# Minibinder design against a Nocardia tail assembly chaperone

The site on this Nocardia tail assembly chaperone posed a mixed chemical problem. Its helices carried leucines and methionines close to aspartates, while its loops offered glycine, proline and exposed backbone. A binder had to cover the greasy surface without stranding the neighbouring polar groups away from water.

Target sequence: MAAKKVAKPVSRWEALKREAKKNYSAPDPYVFDGANPPVEITAPDTLERSLALASMLDSRGGIAIRDMEPMILALVGRDAFPVVWDAIRDEPVDVAMALIDDINRHFDAVPDAGADDLPGGESAS

Starting design, an 89-residue helical minibinder: DDELVRLIERVRDAAFDLLGRLRSEEEAEEELRRVVRELSEEFREFYREAKRRGDKRRAKRVRRMYYLFRFKAAQLLRLIRLVFLIRRR

Backbone model:
């Protein structure tokens, strides 16, 4: 690629970022109201969060989620994680699973979003 | 248990196979949705069977595995979107 010299004050790096993000529009955040004040969770579309979530597709195992902590960290991001974790760490695991599903639905990431959950999915106990 | 694990593994395997064969993001997403719909019905049948038998522990396990399955499917969809973004160039 032949890069043209730009007669602007911005660095080449800044120009690259600005052009790469020209058409980017951040989705609305998921509002986690299990905290007071509520915490906003941004879409997990930064490089770090995207790669962390993708790594949980490890080809070595069908169930890669033995440790939900890294999964939740990647999903909600470093800023929201302490607050979200405090809210769920003492609840049954079903609560964390339902929250993960709800966040994924908000960001339109569930391929079968129109299908009903299994009966009793809301019961954490 | 092995049955439920196999369902989760089937969606992963299907997604990777799709990435190797399909030429467009739309085709890959549509096929992933179809596979996820099929496997979701298998989870529902396992859940119904457990409820018919009064096996509360089994029913709870099926529901938990269903959530894990949905999480895996979501990450596969994200991967498909990422792969096709790269392939556009």

All structures and outcomes here were computed predictions, not laboratory measurements. Each candidate carried substitutions in the binder and was compared with the template, the best design up to that point.

## p.Lys60Tyr, p.Phe71Pro and p.Ala73Ser

With p.Lys60Tyr, p.Phe71Pro and p.Ala73Ser, the binder was predicted to bind much less readily. Phe71 had rested on the target's Leu53, Met71 and Ile100, and proline no longer reached Leu53. Tyr60 found no stable partner, while Ser73 met the target's Pro111. Proline lacks a backbone NH and may also have disturbed the binder's third helix.

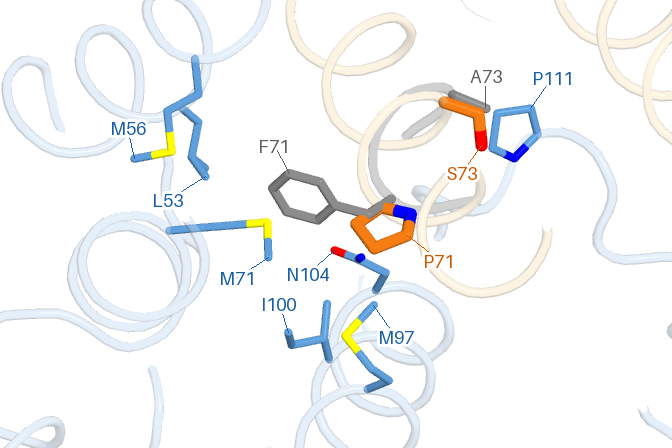
p.Phe71Pro and p.Ala73Ser near the target's Leu53, Met71, Ile100 and Pro111, with old side chains gray, new ones orange and target residues blue. The close-ups each come from a single predicted structure, whose polar contacts are dashed; the text counts only contacts that most of the models share.

## p.Ile8Val, p.Tyr67Asn and p.Leu79Val

Together, p.Ile8Val, p.Tyr67Asn and p.Leu79Val likely made a poorer binder than the template. Tyr67 had spanned the target's Met97, Ala98 and Asp101, whereas asparagine touched only Met97. Val79 traded the target's Leu57 for Ala54, and Val8 made no lasting contact. Every side chain shrank, so lost coverage was a plausible cost.

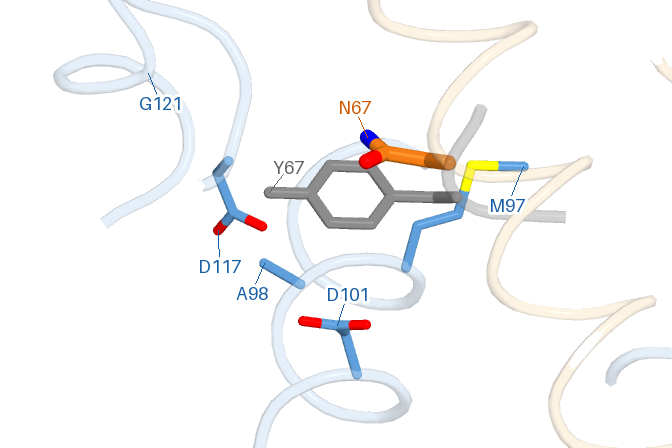
p.Tyr67Asn beside the target's Met97, Ala98 and Asp101.

## p.Leu32Phe and p.Val36Phe

Grafting p.Leu32Phe and p.Val36Phe onto the template improved its predicted grip. Phe32 reached the target's Pro111, which leucine had not steadily contacted, and Phe36 extended valine's Pro111 contact to Val110 and Ala113. Aromatic faces stack well against proline, which probably suited this loop. The candidate became the template.

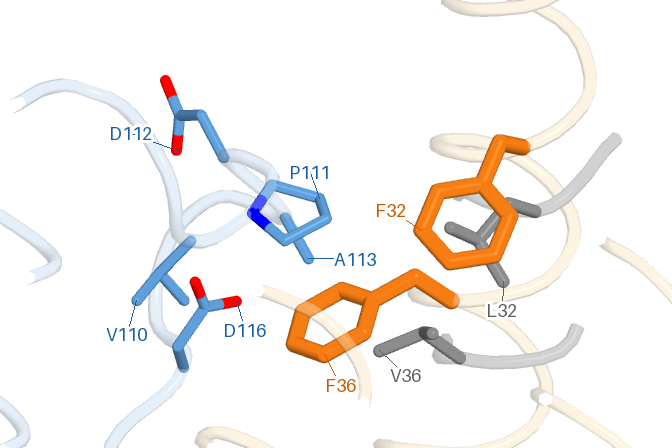
p.Leu32Phe and p.Val36Phe at the target's Val110, Pro111 and Ala113.

## p.Lys72Ile

When the binder took on p.Lys72Ile, its predicted engagement was enhanced. Lysine had lain against the target's Leu57 and hydrogen-bonded to the Gly61 backbone, while isoleucine only grazed Met56 and Leu57. That local change did not explain the gain. Contacts appeared elsewhere, however, including a salt bridge from the binder's Glu9 to the target's Arg60. Ile72 was carried forward.

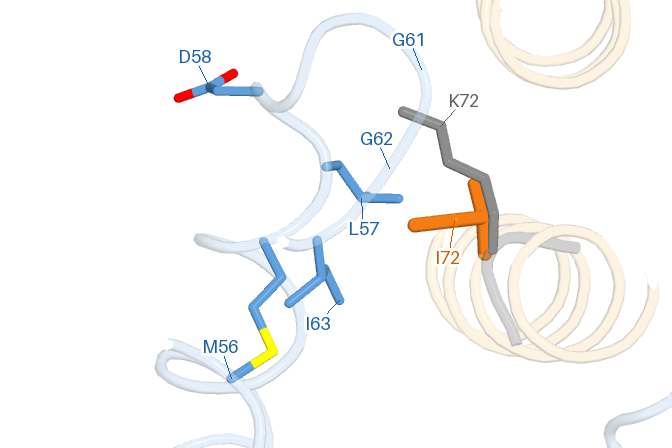
p.Lys72Ile near the target's Met56, Leu57 and Gly61.

## p.Arg64Val, p.Ile72Phe and p.Leu76Met

Following p.Arg64Val, p.Ile72Phe and p.Leu76Met, the binder was expected to bind less tightly. Valine gave up arginine's salt bridge to the target's Asp94 and its contact with Met97, and the binder's Glu9 lost its salt bridge too. Phe72 covered the target's Leu57, Ser59 and Ile63, and Met76 stayed on Leu57, but this packing apparently did not compensate.

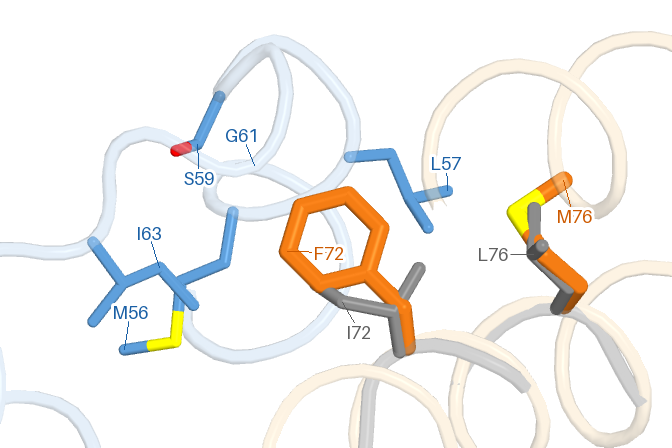
p.Ile72Phe and p.Leu76Met near the target's Leu57, Ser59 and Ile63.

## p.Arg33Lys

Carrying p.Arg33Lys, the binder was predicted to bind about as before. Lysine kept arginine's packing against the target's Pro111 but dropped its hydrogen bond to that residue's backbone, suggesting that the bond mattered little. The template was retained.

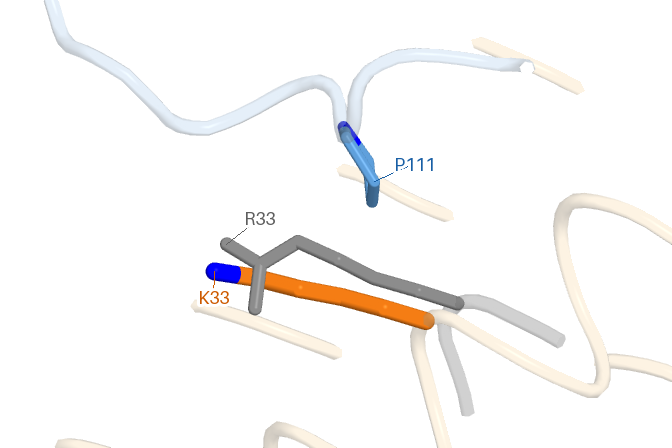
p.Arg33Lys beside the target's Pro111.

## p.Arg64Leu, p.Met65Gln and p.Leu77Thr

The set p.Arg64Leu, p.Met65Gln and p.Leu77Thr likely made a better binder than the template. Leu64 packed against the target's Val93 and Asp94, and the binder's Lys60 took over the Asp94 salt bridge from Arg64. Gln65 hydrogen-bonded to the target's Gly61 backbone, which methionine had only brushed. Thr77 gave up leucine's contact with the target's Pro111 but bonded to the Ala109 backbone.

Polar side chains can satisfy exposed loop backbone, although no single substitution could be credited. All three entered the template.

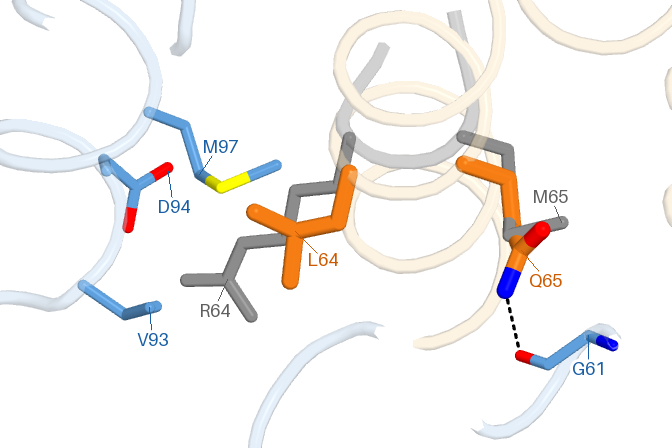
p.Arg64Leu and p.Met65Gln near the target's Gly61, Val93 and Asp94.

## p.Lys60Arg, p.Leu68Val and p.Ile72Lys

Adding p.Lys60Arg, p.Leu68Val and p.Ile72Lys to the template tightened its modelled grip. Arg60 kept the salt bridge to the target's Asp94, and Val68 touched the target's Gly62 as well as Ile63. Where isoleucine had made only glancing contacts, Lys72 hydrogen-bonded to the target's Ser59 and Gly61 and lay against Ile63.

Removing this lysine had helped earlier, so either its value depended on its surroundings or the other substitutions supplied the gain. This candidate became the template.

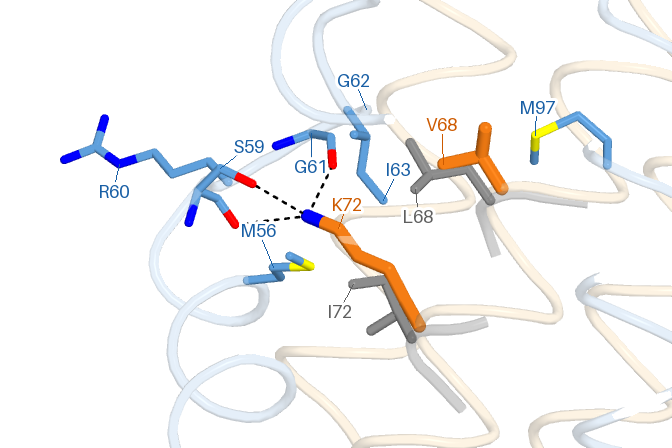
p.Ile72Lys and p.Leu68Val along the target's Ser59, Gly61, Gly62 and Ile63.

## p.Leu64Arg and p.Gln75Met

Once the binder took on p.Leu64Arg and p.Gln75Met, its engagement was likely impaired. Arg64 regained the target's Asp94 salt bridge and Met97 but left Val93. Met75 added the target's Met56 to glutamine's Leu53 and Leu57. These contacts looked reasonable, so the cost may have lain elsewhere: the binder's Ile8, Arg12 and Arg63 all lost contacts.

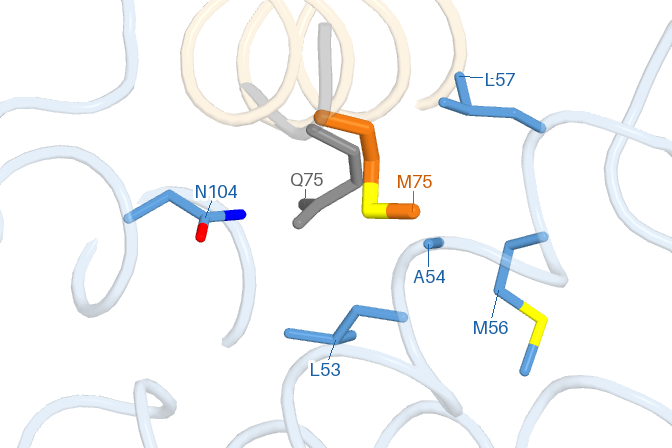
p.Gln75Met against the target's Leu53, Met56 and Leu57.

## p.Arg37Tyr, p.Leu64Trp and p.Arg81Ala

After p.Arg37Tyr, p.Leu64Trp and p.Arg81Ala, the binder was expected to bind far less tightly. Tyr37 kept a backbone hydrogen bond to the target's Asp112 but could not keep the salt bridge, and Ala81 lost all hold on the target's Asp108. Trp64 stayed on the target's Val93 and shifted from Asp94 to Ile65. Removing positive charge from beside an acidic loop was a plausible cause, though tryptophan's bulk may have contributed.

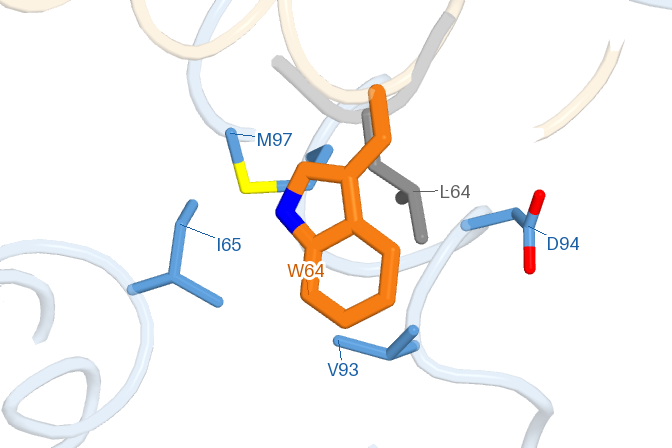
p.Leu64Trp near the target's Ile65, Val93 and Asp94.

## p.Tyr47Phe

With p.Tyr47Phe, the binder was predicted to bind about as readily as before. Tyrosine had no stable contact in the template, and phenylalanine settled against the target's Pro119. Neither the hydroxyl nor the new contact seemed important, and the substitution was not kept.

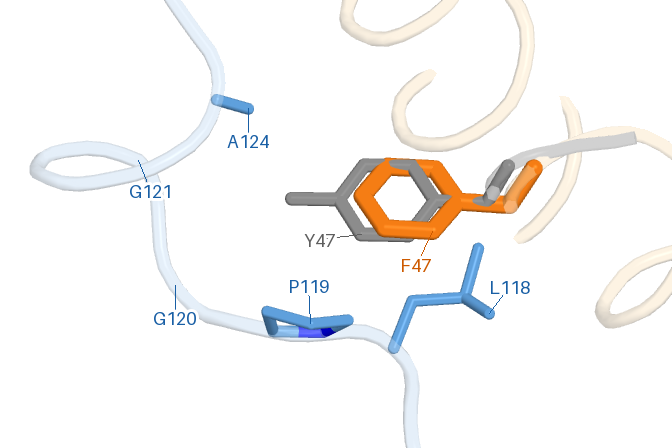
p.Tyr47Phe near the target's Leu118 and Pro119.

## p.Arg63Tyr, p.Tyr67Val and p.Phe71Trp

Combined, p.Arg63Tyr, p.Tyr67Val and p.Phe71Trp likely made a much poorer binder. The candidate could not be placed reliably, so its contacts were unknown. In the template, Arg63 touched the target's Leu118, Tyr67 lay across Met97, Ala98 and Asp101, and Phe71 nestled among Leu53, Met56, Ile63, Met71 and Ile100. Shrinking one central aromatic while enlarging the other may have spoiled the fit.

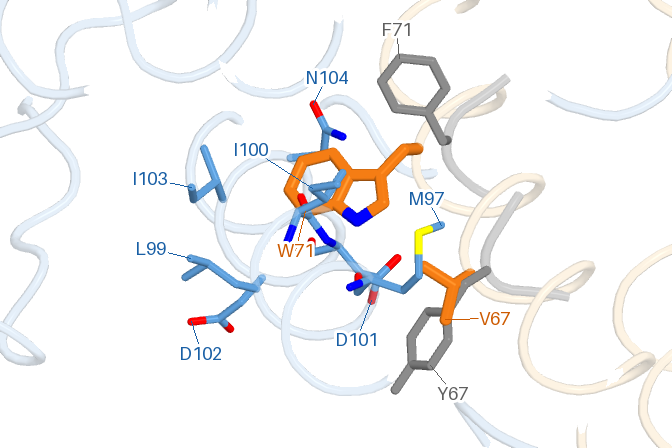
p.Phe71Trp and p.Tyr67Val laid onto the template's pose, near the target's Met97, Ile100 and Asp101.

## p.Phe71Thr and p.Arg81Asn

Grafting p.Phe71Thr and p.Arg81Asn onto the template greatly loosened its predicted grip. Threonine retained the target's Met71 and Ile100 but fell short of Leu53, Met56 and Ile63, probably leaving the hydrophobic pocket underfilled. Asn81, shorter than arginine and neutral, lost the salt bridge and backbone hydrogen bond to the target's Asp108.

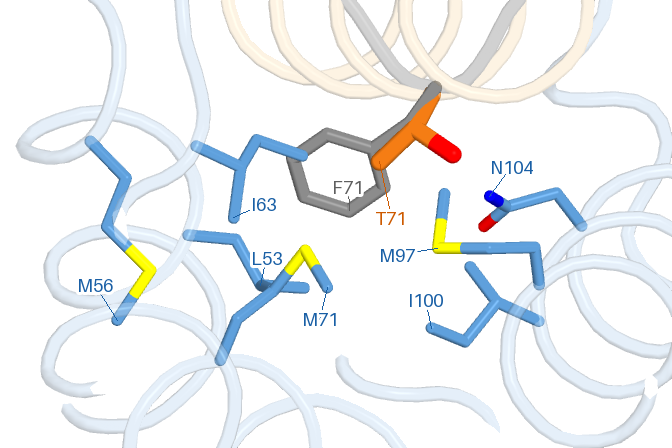
p.Phe71Thr among the target's Leu53, Met56, Ile63, Met71 and Ile100.

## p.Arg33Asn, p.Gln75Glu and p.Leu76Ser

When the binder took on p.Arg33Asn, p.Gln75Glu and p.Leu76Ser, its predicted engagement was severely impaired. No dependable binding arrangement emerged. Arg33 had been marginal, but Gln75 had covered the target's Leu53 and Leu57, and Leu76 had also rested on Leu57. A carboxylate and a small hydroxyl would be poor partners for those leucines.

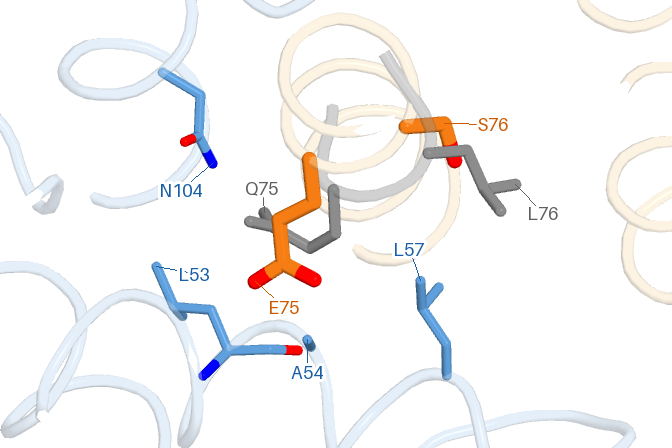
p.Gln75Glu and p.Leu76Ser laid onto the template's pose, beside the target's Leu53 and Leu57.

## p.Val5Lys, p.Phe36Leu and p.Ser40Lys

Following p.Val5Lys, p.Phe36Leu and p.Ser40Lys, the binder was expected to bind less tightly. Lys5 stayed on the target's Gly61, and Lys40 gained a salt bridge to the target's Asp117. Leu36, however, kept only Pro111 from phenylalanine's stretch of target loop, Pro111 to Ala113. The binder's Phe32 and Arg37 also lost contacts there, which apparently outweighed the new charge pair.

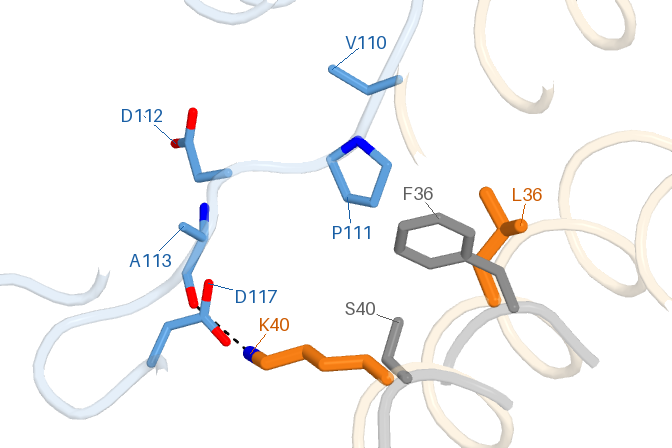
p.Phe36Leu and p.Ser40Lys near the target's Pro111, Asp112, Ala113 and Asp117.

## p.Arg33Lys

With p.Arg33Lys on this later template, the binder was predicted to bind much as before. Lysine packed against the target's Pro111, which arginine had only skimmed, while the binder's Phe36 and Arg37 slipped off the target's Ala113. Either long basic side chain seemed acceptable, and Arg33 stayed.

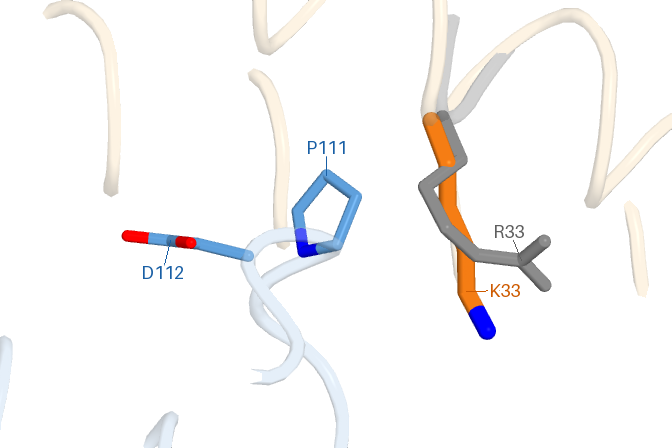
p.Arg33Lys beside the target's Pro111 and Asp112.

## p.Glu9Asp and p.Leu64Tyr

The pair p.Glu9Asp and p.Leu64Tyr likely left the binder on par with the template. Asp9 touched the target's Arg60 and hydrogen-bonded to Gly61, where glutamate had only packed. Tyr64 kept the target's Val93, exchanged Asp94 for Met97 and bonded to the Ile63 backbone. Losses at the binder's Ile8, Phe36 and Arg70 may have offset these gains, and neither substitution was kept.

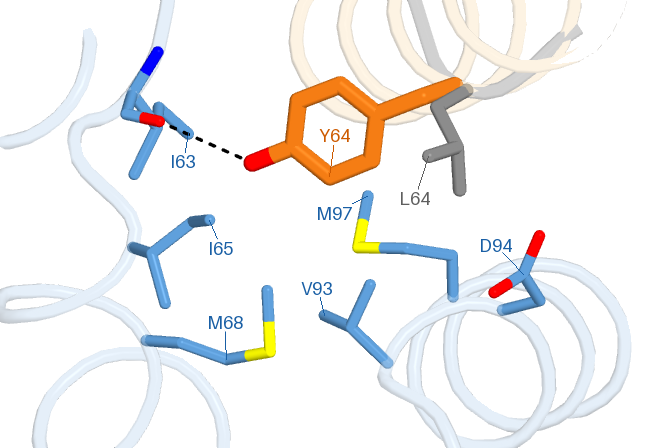
p.Leu64Tyr near the target's Ile63, Val93 and Met97.

## p.Phe32Glu and p.Tyr47Asp

Introducing p.Phe32Glu and p.Tyr47Asp loosened the template's predicted grip. Glu32 still touched the target's Pro111, though without an aromatic face, and Asp47 met the target's Leu118 where tyrosine had made no lasting contact. Both put negative charge against nonpolar residues in an acidic region, which probably counted against them.

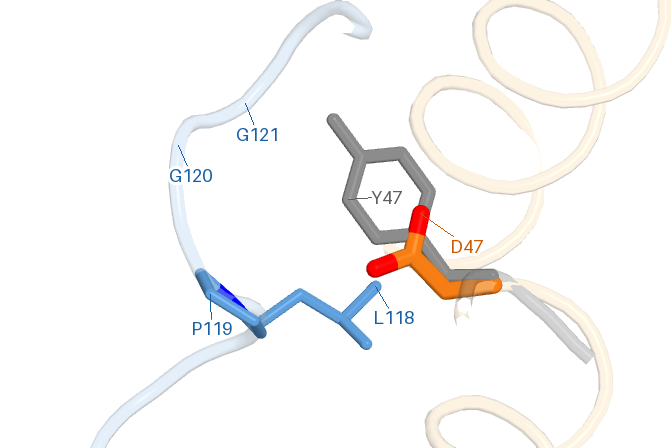
p.Tyr47Asp near the target's Leu118 and Pro119.

## The final design

The best design was the template produced by p.Lys60Arg, p.Leu68Val and p.Ile72Lys. It also carried p.Leu32Phe, p.Val36Phe, p.Arg64Leu, p.Met65Gln and p.Leu77Thr, with position 72 back at its original lysine. It was predicted to bind far better than the start, and its interface was modelled with confidence.

Final sequence: DDELVRLIERVRDAAFDLLGRLRSEEEAEEEFRRVFRELSEEFREFYREAKRRGDKRRARRVRLQYYVFRFKAAQLTRLIRLVFLIRRR

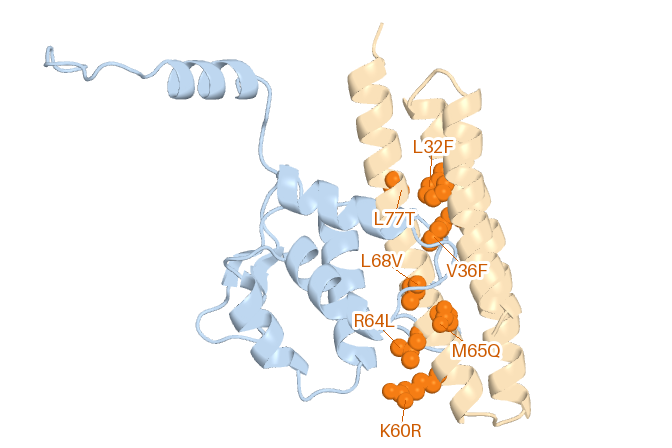
The final complex, with the target pale blue, the binder pale orange and side chains that differ from the start as orange spheres.

## What the target wanted from a binder

The predictions favored a core on the binder's third helix: Phe71 in the pocket between the target's Leu53 and Ile100, Tyr67 across Met97 and Asp101, and uncharged Gln75 and Leu76 over Leu57. On the second helix, they favored aromatics at 32 and 36 against the target's Pro111 loop.

Around that core, the preferred design paired the binder's Arg37, Arg60, Arg70 and Arg81 with the target's Asp112, Asp94, Asp101 and Asp108, respectively. The binder's Lys72 and Thr77 hydrogen-bonded to loop backbone, although position 72 depended on context. Leucine or tyrosine suited binder position 64, and positions 33 and 47 tolerated conservative swaps.

Predicted binding fell in candidates that replaced Phe71, shrank Tyr67 or Phe36, removed Arg81, or set acidic side chains against the target's nonpolar surface. These substitutions always came with others, so their individual costs remained inferences.